Mutating a minibinder against 5-formyltetrahydrofolate cyclo-ligase

The starting design was a helical minibinder of 87 residues, for which the model found no convincing placement on the target, 5-formyltetrahydrofolate cyclo-ligase from Bacillota. All structures and binding changes described here are computational predictions, not experimental observations.

Target sequence: METKKQIRWEILSIRDALSKEERKKKSDRIKKQLAELPVFEQADQLLIYAGYGSEVETDAIMELAFRKRKLVFCPRVEGKKMQFYQITDLSQLVSGYRSIREPQPQRPWQQKQGDLVIMPGTVFDKEGNRIGYGGGFYDRFLEAHPQVSTAALAYELQLVEPGRIETEKTDQKPACIITEKAIYQIENK

Starting design: EEEEEELTEEQKKLVKKLKKAMIKRGKKIIKDGGLSDEEIIKKAYKLMKKIIKEEFKIDDDEKLEFLRKLFPKFIKELLKLAKKKRQ

A model of the two together, with the target as the first chain:
Amino acid sequence: METKKQIRWEILSIRDALSKEERKKKSDRIKKQLAELPVFEQADQLLIYAGYGSEVETDAIMELAFRKRKLVFCPRVEGKKMQFYQITDLSQLVSGYRSIREPQPQRPWQQKQGDLVIMPGTVFDKEGNRIGYGGGFYDRFLEAHPQVSTAALAYELQLVEPGRIETEKTDQKPACIITEKAIYQIENK
Amino acid sequence: EEEEEELTEEQKKLVKKLKKAMIKRGKKIIKDGGLSDEEIIKKAYKLMKKIIKEEFKIDDDEKLEFLRKLFPKFIKELLKLAKKKRQ
Repeated sequence: METKKQIRWEILSIRDALSKEERKKKSDRIKKQLAELPVFEQADQLLIYAGYGSEVETDAIMELAFRKRKLVFCPRVEGKKMQFYQITDLSQLVSGYRSIREPQPQRPWQQKQGDLVIMPGTVFDKEGNRIGYGGGFYDRFLEAHPQVSTAALAYELQLVEPGRIETEKTDQKPACIITEKAIYQIENK
Repeated sequence: EEEEEELTEEQKKLVKKLKKAMIKRGKKIIKDGGLSDEEIIKKAYKLMKKIIKEEFKIDDDEKLEFLRKLFPKFIKELLKLAKKKRQ
């Protein structure tokens, strides 16, 4: 039986093989599609991860959000809990745990109607199932804030056939998955 | 840049065997010429997984992780060959 760890390693190995140029090209297309979504246009507050390694590059998305006068919040892990804190420019992200850039913990996110959370992940399918990095941080965060809007960013190569991802009742699905090729709307359950 | 870490003689032998097998058998993946880079990457990963598990008989997680981290280097060479063949 294929485990979540095995699928994650497969997809990360493939994603890591993308060149910097390919990652930038795909990430720019993802940004363009995100910018056209009504949920992004209407959000005054954007909660977004700082891309690391071979992940979808989010710096340009954050710069776009700044230009559109959105408040931008990035995650910081404190023990077993993940919280979001405001940044006003990218220089406020400092390398922390595992070289992941994190904000200073001075201006915590205060939830408002229409907030948009941008979710990372390693593996997705078109039913909205997701494999993260193993900490369960987004699942717990979203369980605590069930009314926030969500979208996930992924390269198309991170999508696998339905049925490969073992699911748990506590798993949280994004409302859509944005790749360089398409926006996949996810049916709510 | 790669992190420098001294490899054991066993690790050096495994890397050399894996590299040789991936180069030789990876050329078959690009032989048809109709595959995209993404398709080549996926097939090459499946090939590497098969070699490590079935031919080298390695199922130790540390060794698997070590060998899998080498995949980007192997695929970079294979994609260069694929690009040259398309020309």

The first mutant was E38P, in the binder's second helix. With the starting design unplaced, Glu38 had no known partner. The mutation was expected to hurt. The binder remained unplaced, so contacts offered no explanation, though proline lacks the backbone NH that helices use for hydrogen bonding.

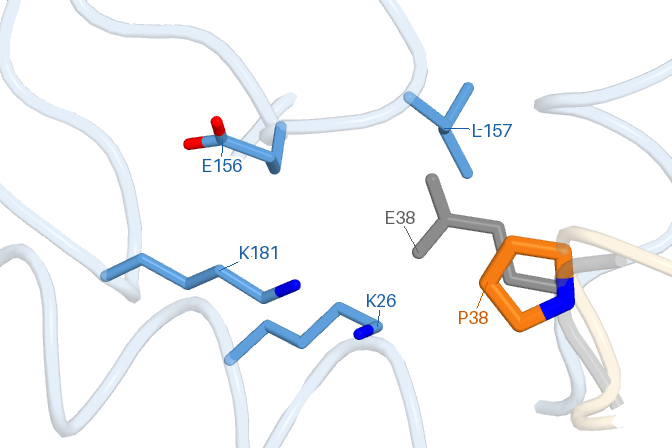
E38P with target Lys26, Glu156, Leu157 and Lys181; in the close-ups the old side chain is gray, the new one orange and the target's residues blue. In every panel, a dashed line is a polar contact in that particular model; the text follows the consensus of the predictions, so the two can differ.

R68E reversed a charge in the binder's third helix, where Arg68 likewise had no assignable contacts. By the model, this mutant was less likely to bind than the starting design. It too lacked a reliable position, leaving the cause unclear.

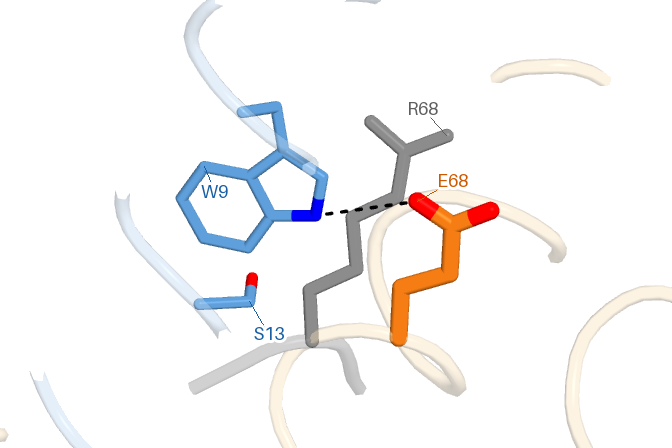
R68E with target Trp9 and Ser13.

Y45F removed the hydroxyl from Tyr45, a second-helix residue with no established contacts. The mutant was expected to be a stronger binder and became the best design so far. It adopted a definite pose, with Phe45 lying against Trp9, Glu10, Ser13 and Ile14 on a target helix. A plain ring probably suited this partly hydrophobic patch because there was no hydroxyl to strip of water.

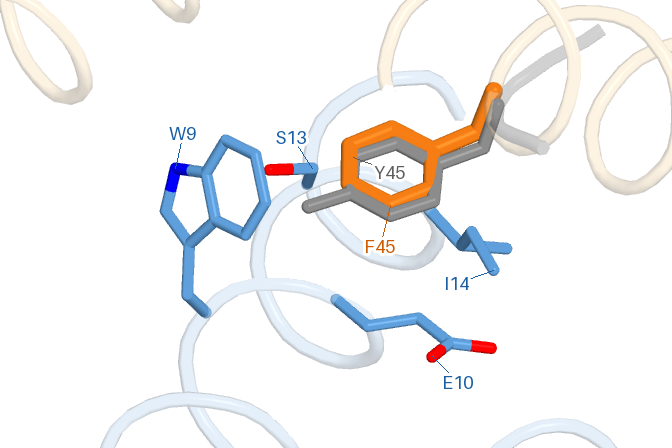
Y45F with target Trp9, Glu10, Ser13 and Ile14.

D61E lengthened Asp61, in the third helix, which had no consistent contact with the target. Predicted binding was essentially unchanged, and the mutation was not kept. Glu61 reached the target's Lys5, but touching that flexible side chain apparently added little.

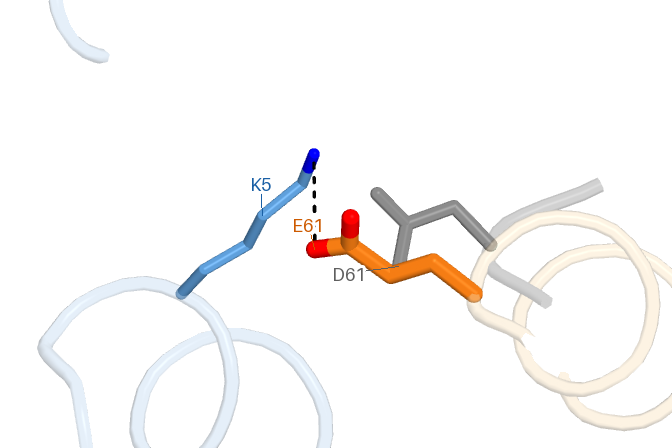
D61E with target Lys5.

F45I put a branched aliphatic side chain in place of the ring that lay on target Trp9, Glu10, Ser13 and Ile14. This was predicted to destabilize the complex severely. The model could no longer place the binder, suggesting that hydrophobicity was insufficient without the ring's broad, flat face.

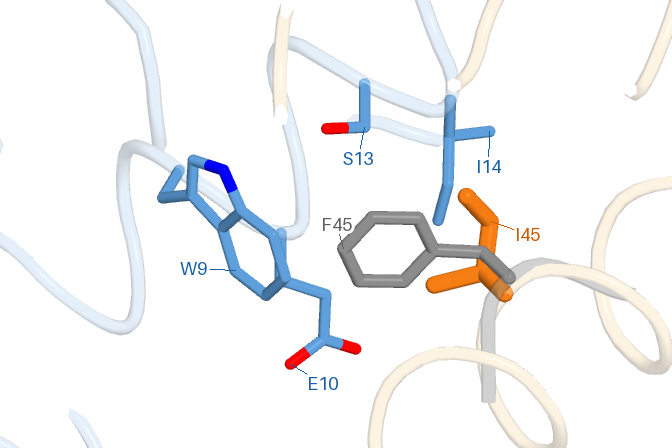
F45I with target Trp9, Glu10, Ser13 and Ile14.

F45R replaced the same ring, on the same patch, with a long, positively charged side chain. The mutant was expected to be a much weaker binder. No dependable pose remained. Although target Glu10 offered an opposite charge, arginine was probably too polar and flexible to cover Trp9 and Ile14.

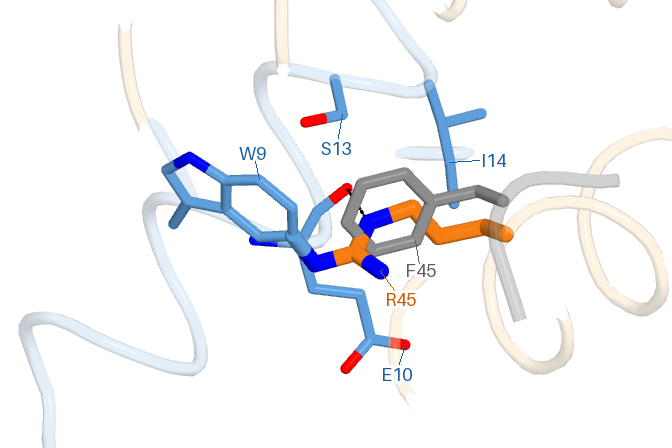
F45R with target Trp9, Glu10, Ser13 and Ile14.

D37R changed Asp37, in the second helix, whose negative charge sat close to that of target Glu22. The model made this mutant far more likely to bind, and it became the best design so far, carrying D37R+Y45F. Arg37 packed against Glu22 and formed a salt bridge with it, so a repulsion had presumably become an attraction. Distant parts of the binder also engaged: Ile52 met target Trp9, Leu64 made a backbone hydrogen bond to Trp9, and Asp61 paired with target Lys5.

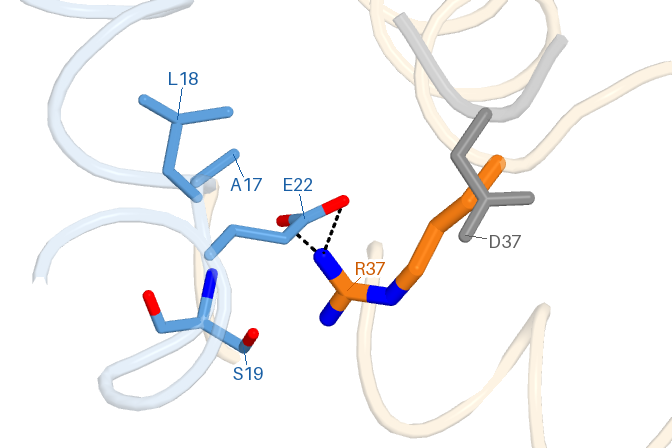
D37R with target Ala17, Leu18, Ser19 and Glu22.

R68L altered Arg68, which by now lay across target Trp9, Leu12 and Ser13 and formed a salt bridge with Asp16. It was expected to hurt a great deal. Leu68 only grazed Ser13, and although the binder's Glu65 picked up Trp9, its Phe45, Lys49 and Ile52 all lost that residue. Arginine seemed to supply both reach and a charge matched to Asp16, a combination that neither leucine nor the earlier glutamate offered.

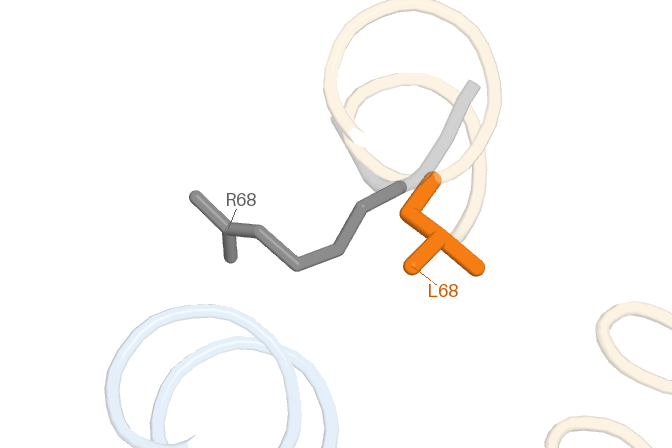
R68L, with the old binder laid onto the new pose and no target residue near enough to draw.

I52E introduced an acid in the second helix where Ile52 rested on target Trp9. A large destabilization of the complex was predicted. The binder lost its defined position, plausibly because a carboxylate is costly to bury against an indole ring.

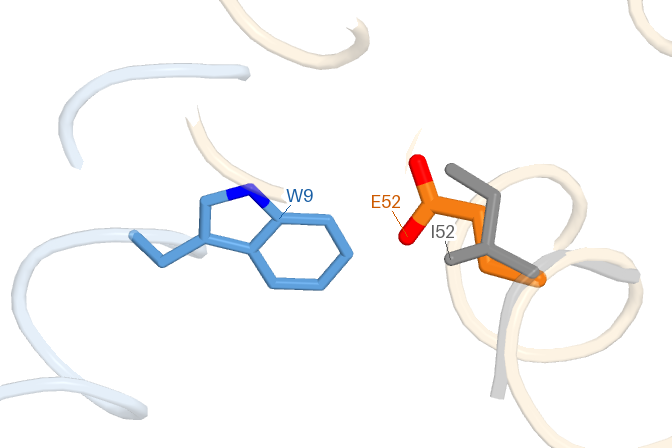
I52E with target Trp9, the mutant laid onto the earlier design's pose.

F45H swapped the phenyl ring on target Trp9, Glu10, Ser13 and Ile14 for a smaller, polar ring. The mutant was expected to be a weaker binder. His45 kept the same neighbors and added a hydrogen bond to Ser13, while the binder's Met48 gained contact with Trp9. A flat ring thus appeared to preserve the pose, but the new bond probably did not repay the loss of nonpolar surface.

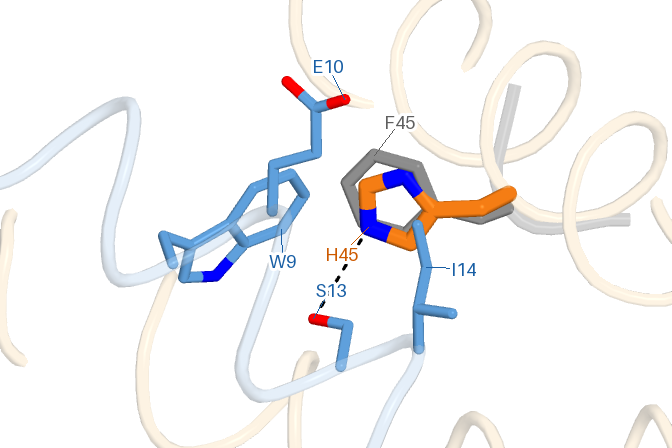
F45H with target Trp9, Glu10, Ser13 and Ile14.

F71H made the same exchange in the third helix, where Phe71 covered target Ser13 and Ala17. Binding became much less likely, by the model. The mutant had no trustworthy placement. Those small target residues probably needed a large hydrophobic cover, and Phe71 may also have supported the binder's own fold.

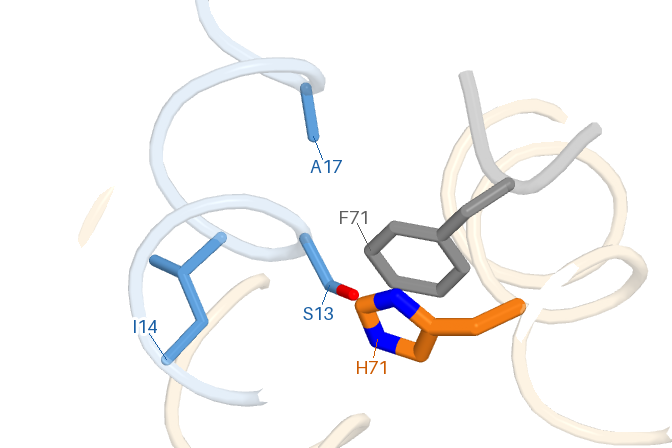
F71H with target Ser13, Ile14 and Ala17.

L64Q put an amide on the third helix at Leu64, which packed on target Trp9 and made a backbone hydrogen bond to it. The mutation was predicted to destabilize the complex greatly. The pose dissolved. Since glutamine has the same backbone, the likelier cause was the loss of leucine's nonpolar packing.

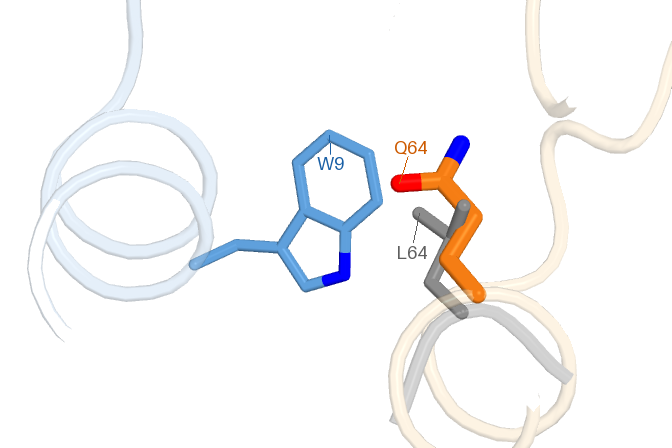
L64Q with target Trp9, the mutant laid onto the earlier design's pose.

F45R was then tried with Arg37 present, again replacing the ring on target Trp9, Glu10, Ser13 and Ile14. It was expected to hurt badly. Once more the binder could not be placed, so the salt bridge to Glu22 apparently could not make up for a charge on this patch.

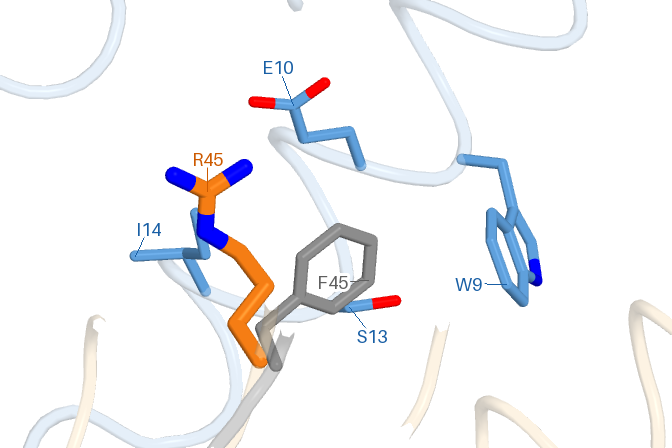
F45R with target Trp9, Glu10, Ser13 and Ile14, the mutant laid onto the earlier design's pose.

K53Y placed an aromatic ring in the second helix where Lys53 leaned on target Trp9. By the model, the mutant was less likely to bind. Tyr53 still touched Trp9, so the contacts did not explain the difference.

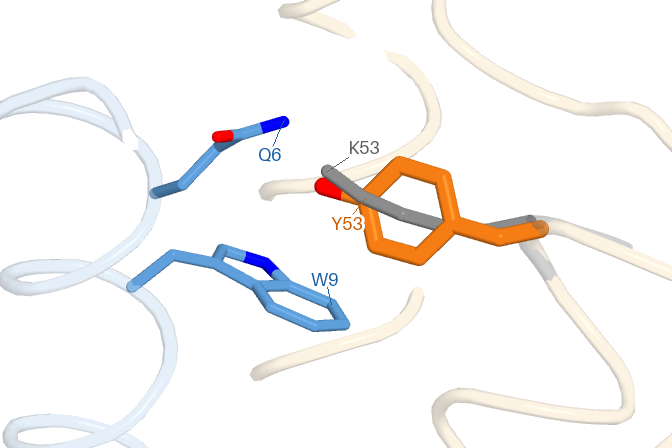
K53Y with target Gln6 and Trp9.

K42F changed Lys42, a second-helix residue with no lasting target contact. It was predicted to stabilize the complex and was kept in the best design so far. Phe42 packed against target Ile14 and Leu157, and the binder's Arg37 gained contact with Ser19. The ring probably extended the hydrophobic contact beside Phe45 onto surface that lysine had left unused.

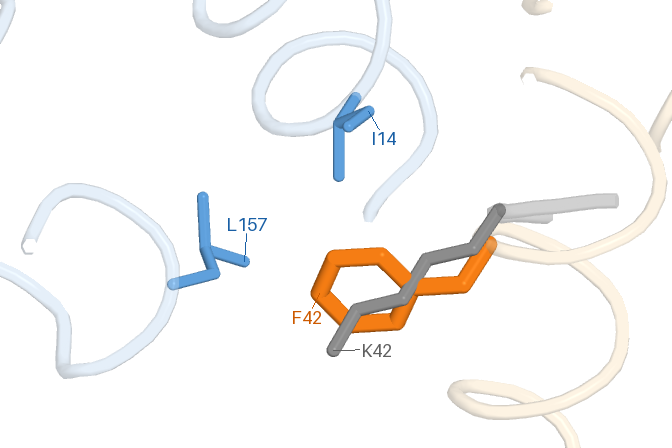
K42F with target Ile14 and Leu157.

L64F enlarged Leu64, with its packing and backbone hydrogen bond to target Trp9. A weaker binder was expected. Phe64 retained both interactions, but the binder's Lys53 lost Trp9 and Asp61 lost its salt bridge to target Lys5. The bulkier ring may have nudged this end of the interface apart.

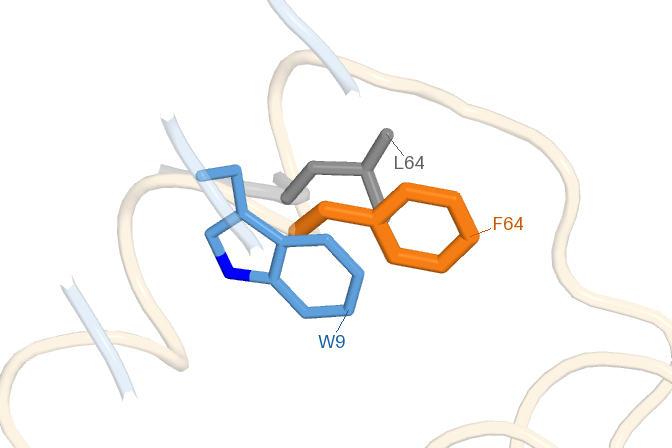
L64F with target Trp9.

The best design overall was D37R+K42F+Y45F. It had a confidently modelled interface and was expected to be a much stronger binder than the starting design.

Final design: EEEEEELTEEQKKLVKKLKKAMIKRGKKIIKDGGLSREEIIFKAFKLMKKIIKEEFKIDDDEKLEFLRKLFPKFIKELLKLAKKKRQ

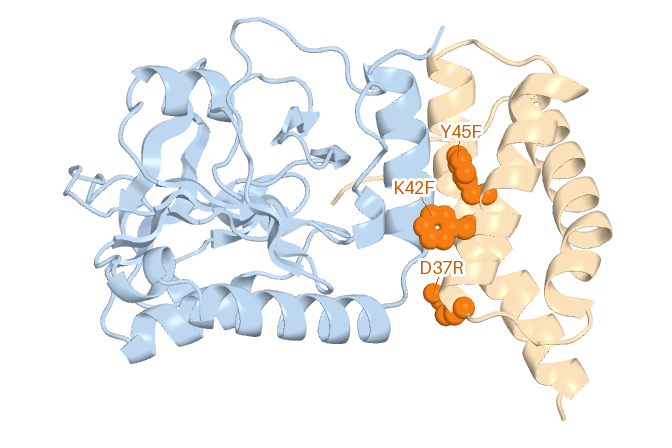
The final complex, with the target pale blue, the binder pale orange and the side chains that differ from the start as orange spheres.

The predictions favored a binder whose second and third helices covered the target's helical stretch from Lys5 to Ala17, with hydrophobic side chains in the middle. Position 45 was best as phenylalanine, against Trp9 and Ile14; tyrosine, histidine, isoleucine and arginine all fared worse. Target Trp9 was also surrounded by the binder's Ile52 and Leu64 and by Lys49, Lys53 and Arg68. Binder Phe42 reached Ile14 and Leu157, and Phe71 covered Ser13 and Ala17. Binder Ile41, Pro72 and Ile75 also packed around Ala17, but were never mutated.

Around that center, the predictions favored complementary charges. The best evidence was for arginine at 37, facing target Glu22 and ultimately hydrogen bonding to the Ala17 backbone, and arginine at 68, facing Asp16. Binder Glu38, Lys49 and Asp61 paired with target Lys26, Glu10 and Lys5, respectively, though their separate contributions were not established. The model disfavored an acid at 37 or 68, leucine at 68, proline at 38, polar replacements at 45, 52, 64 and 71, and aromatic rings at 53 and 64.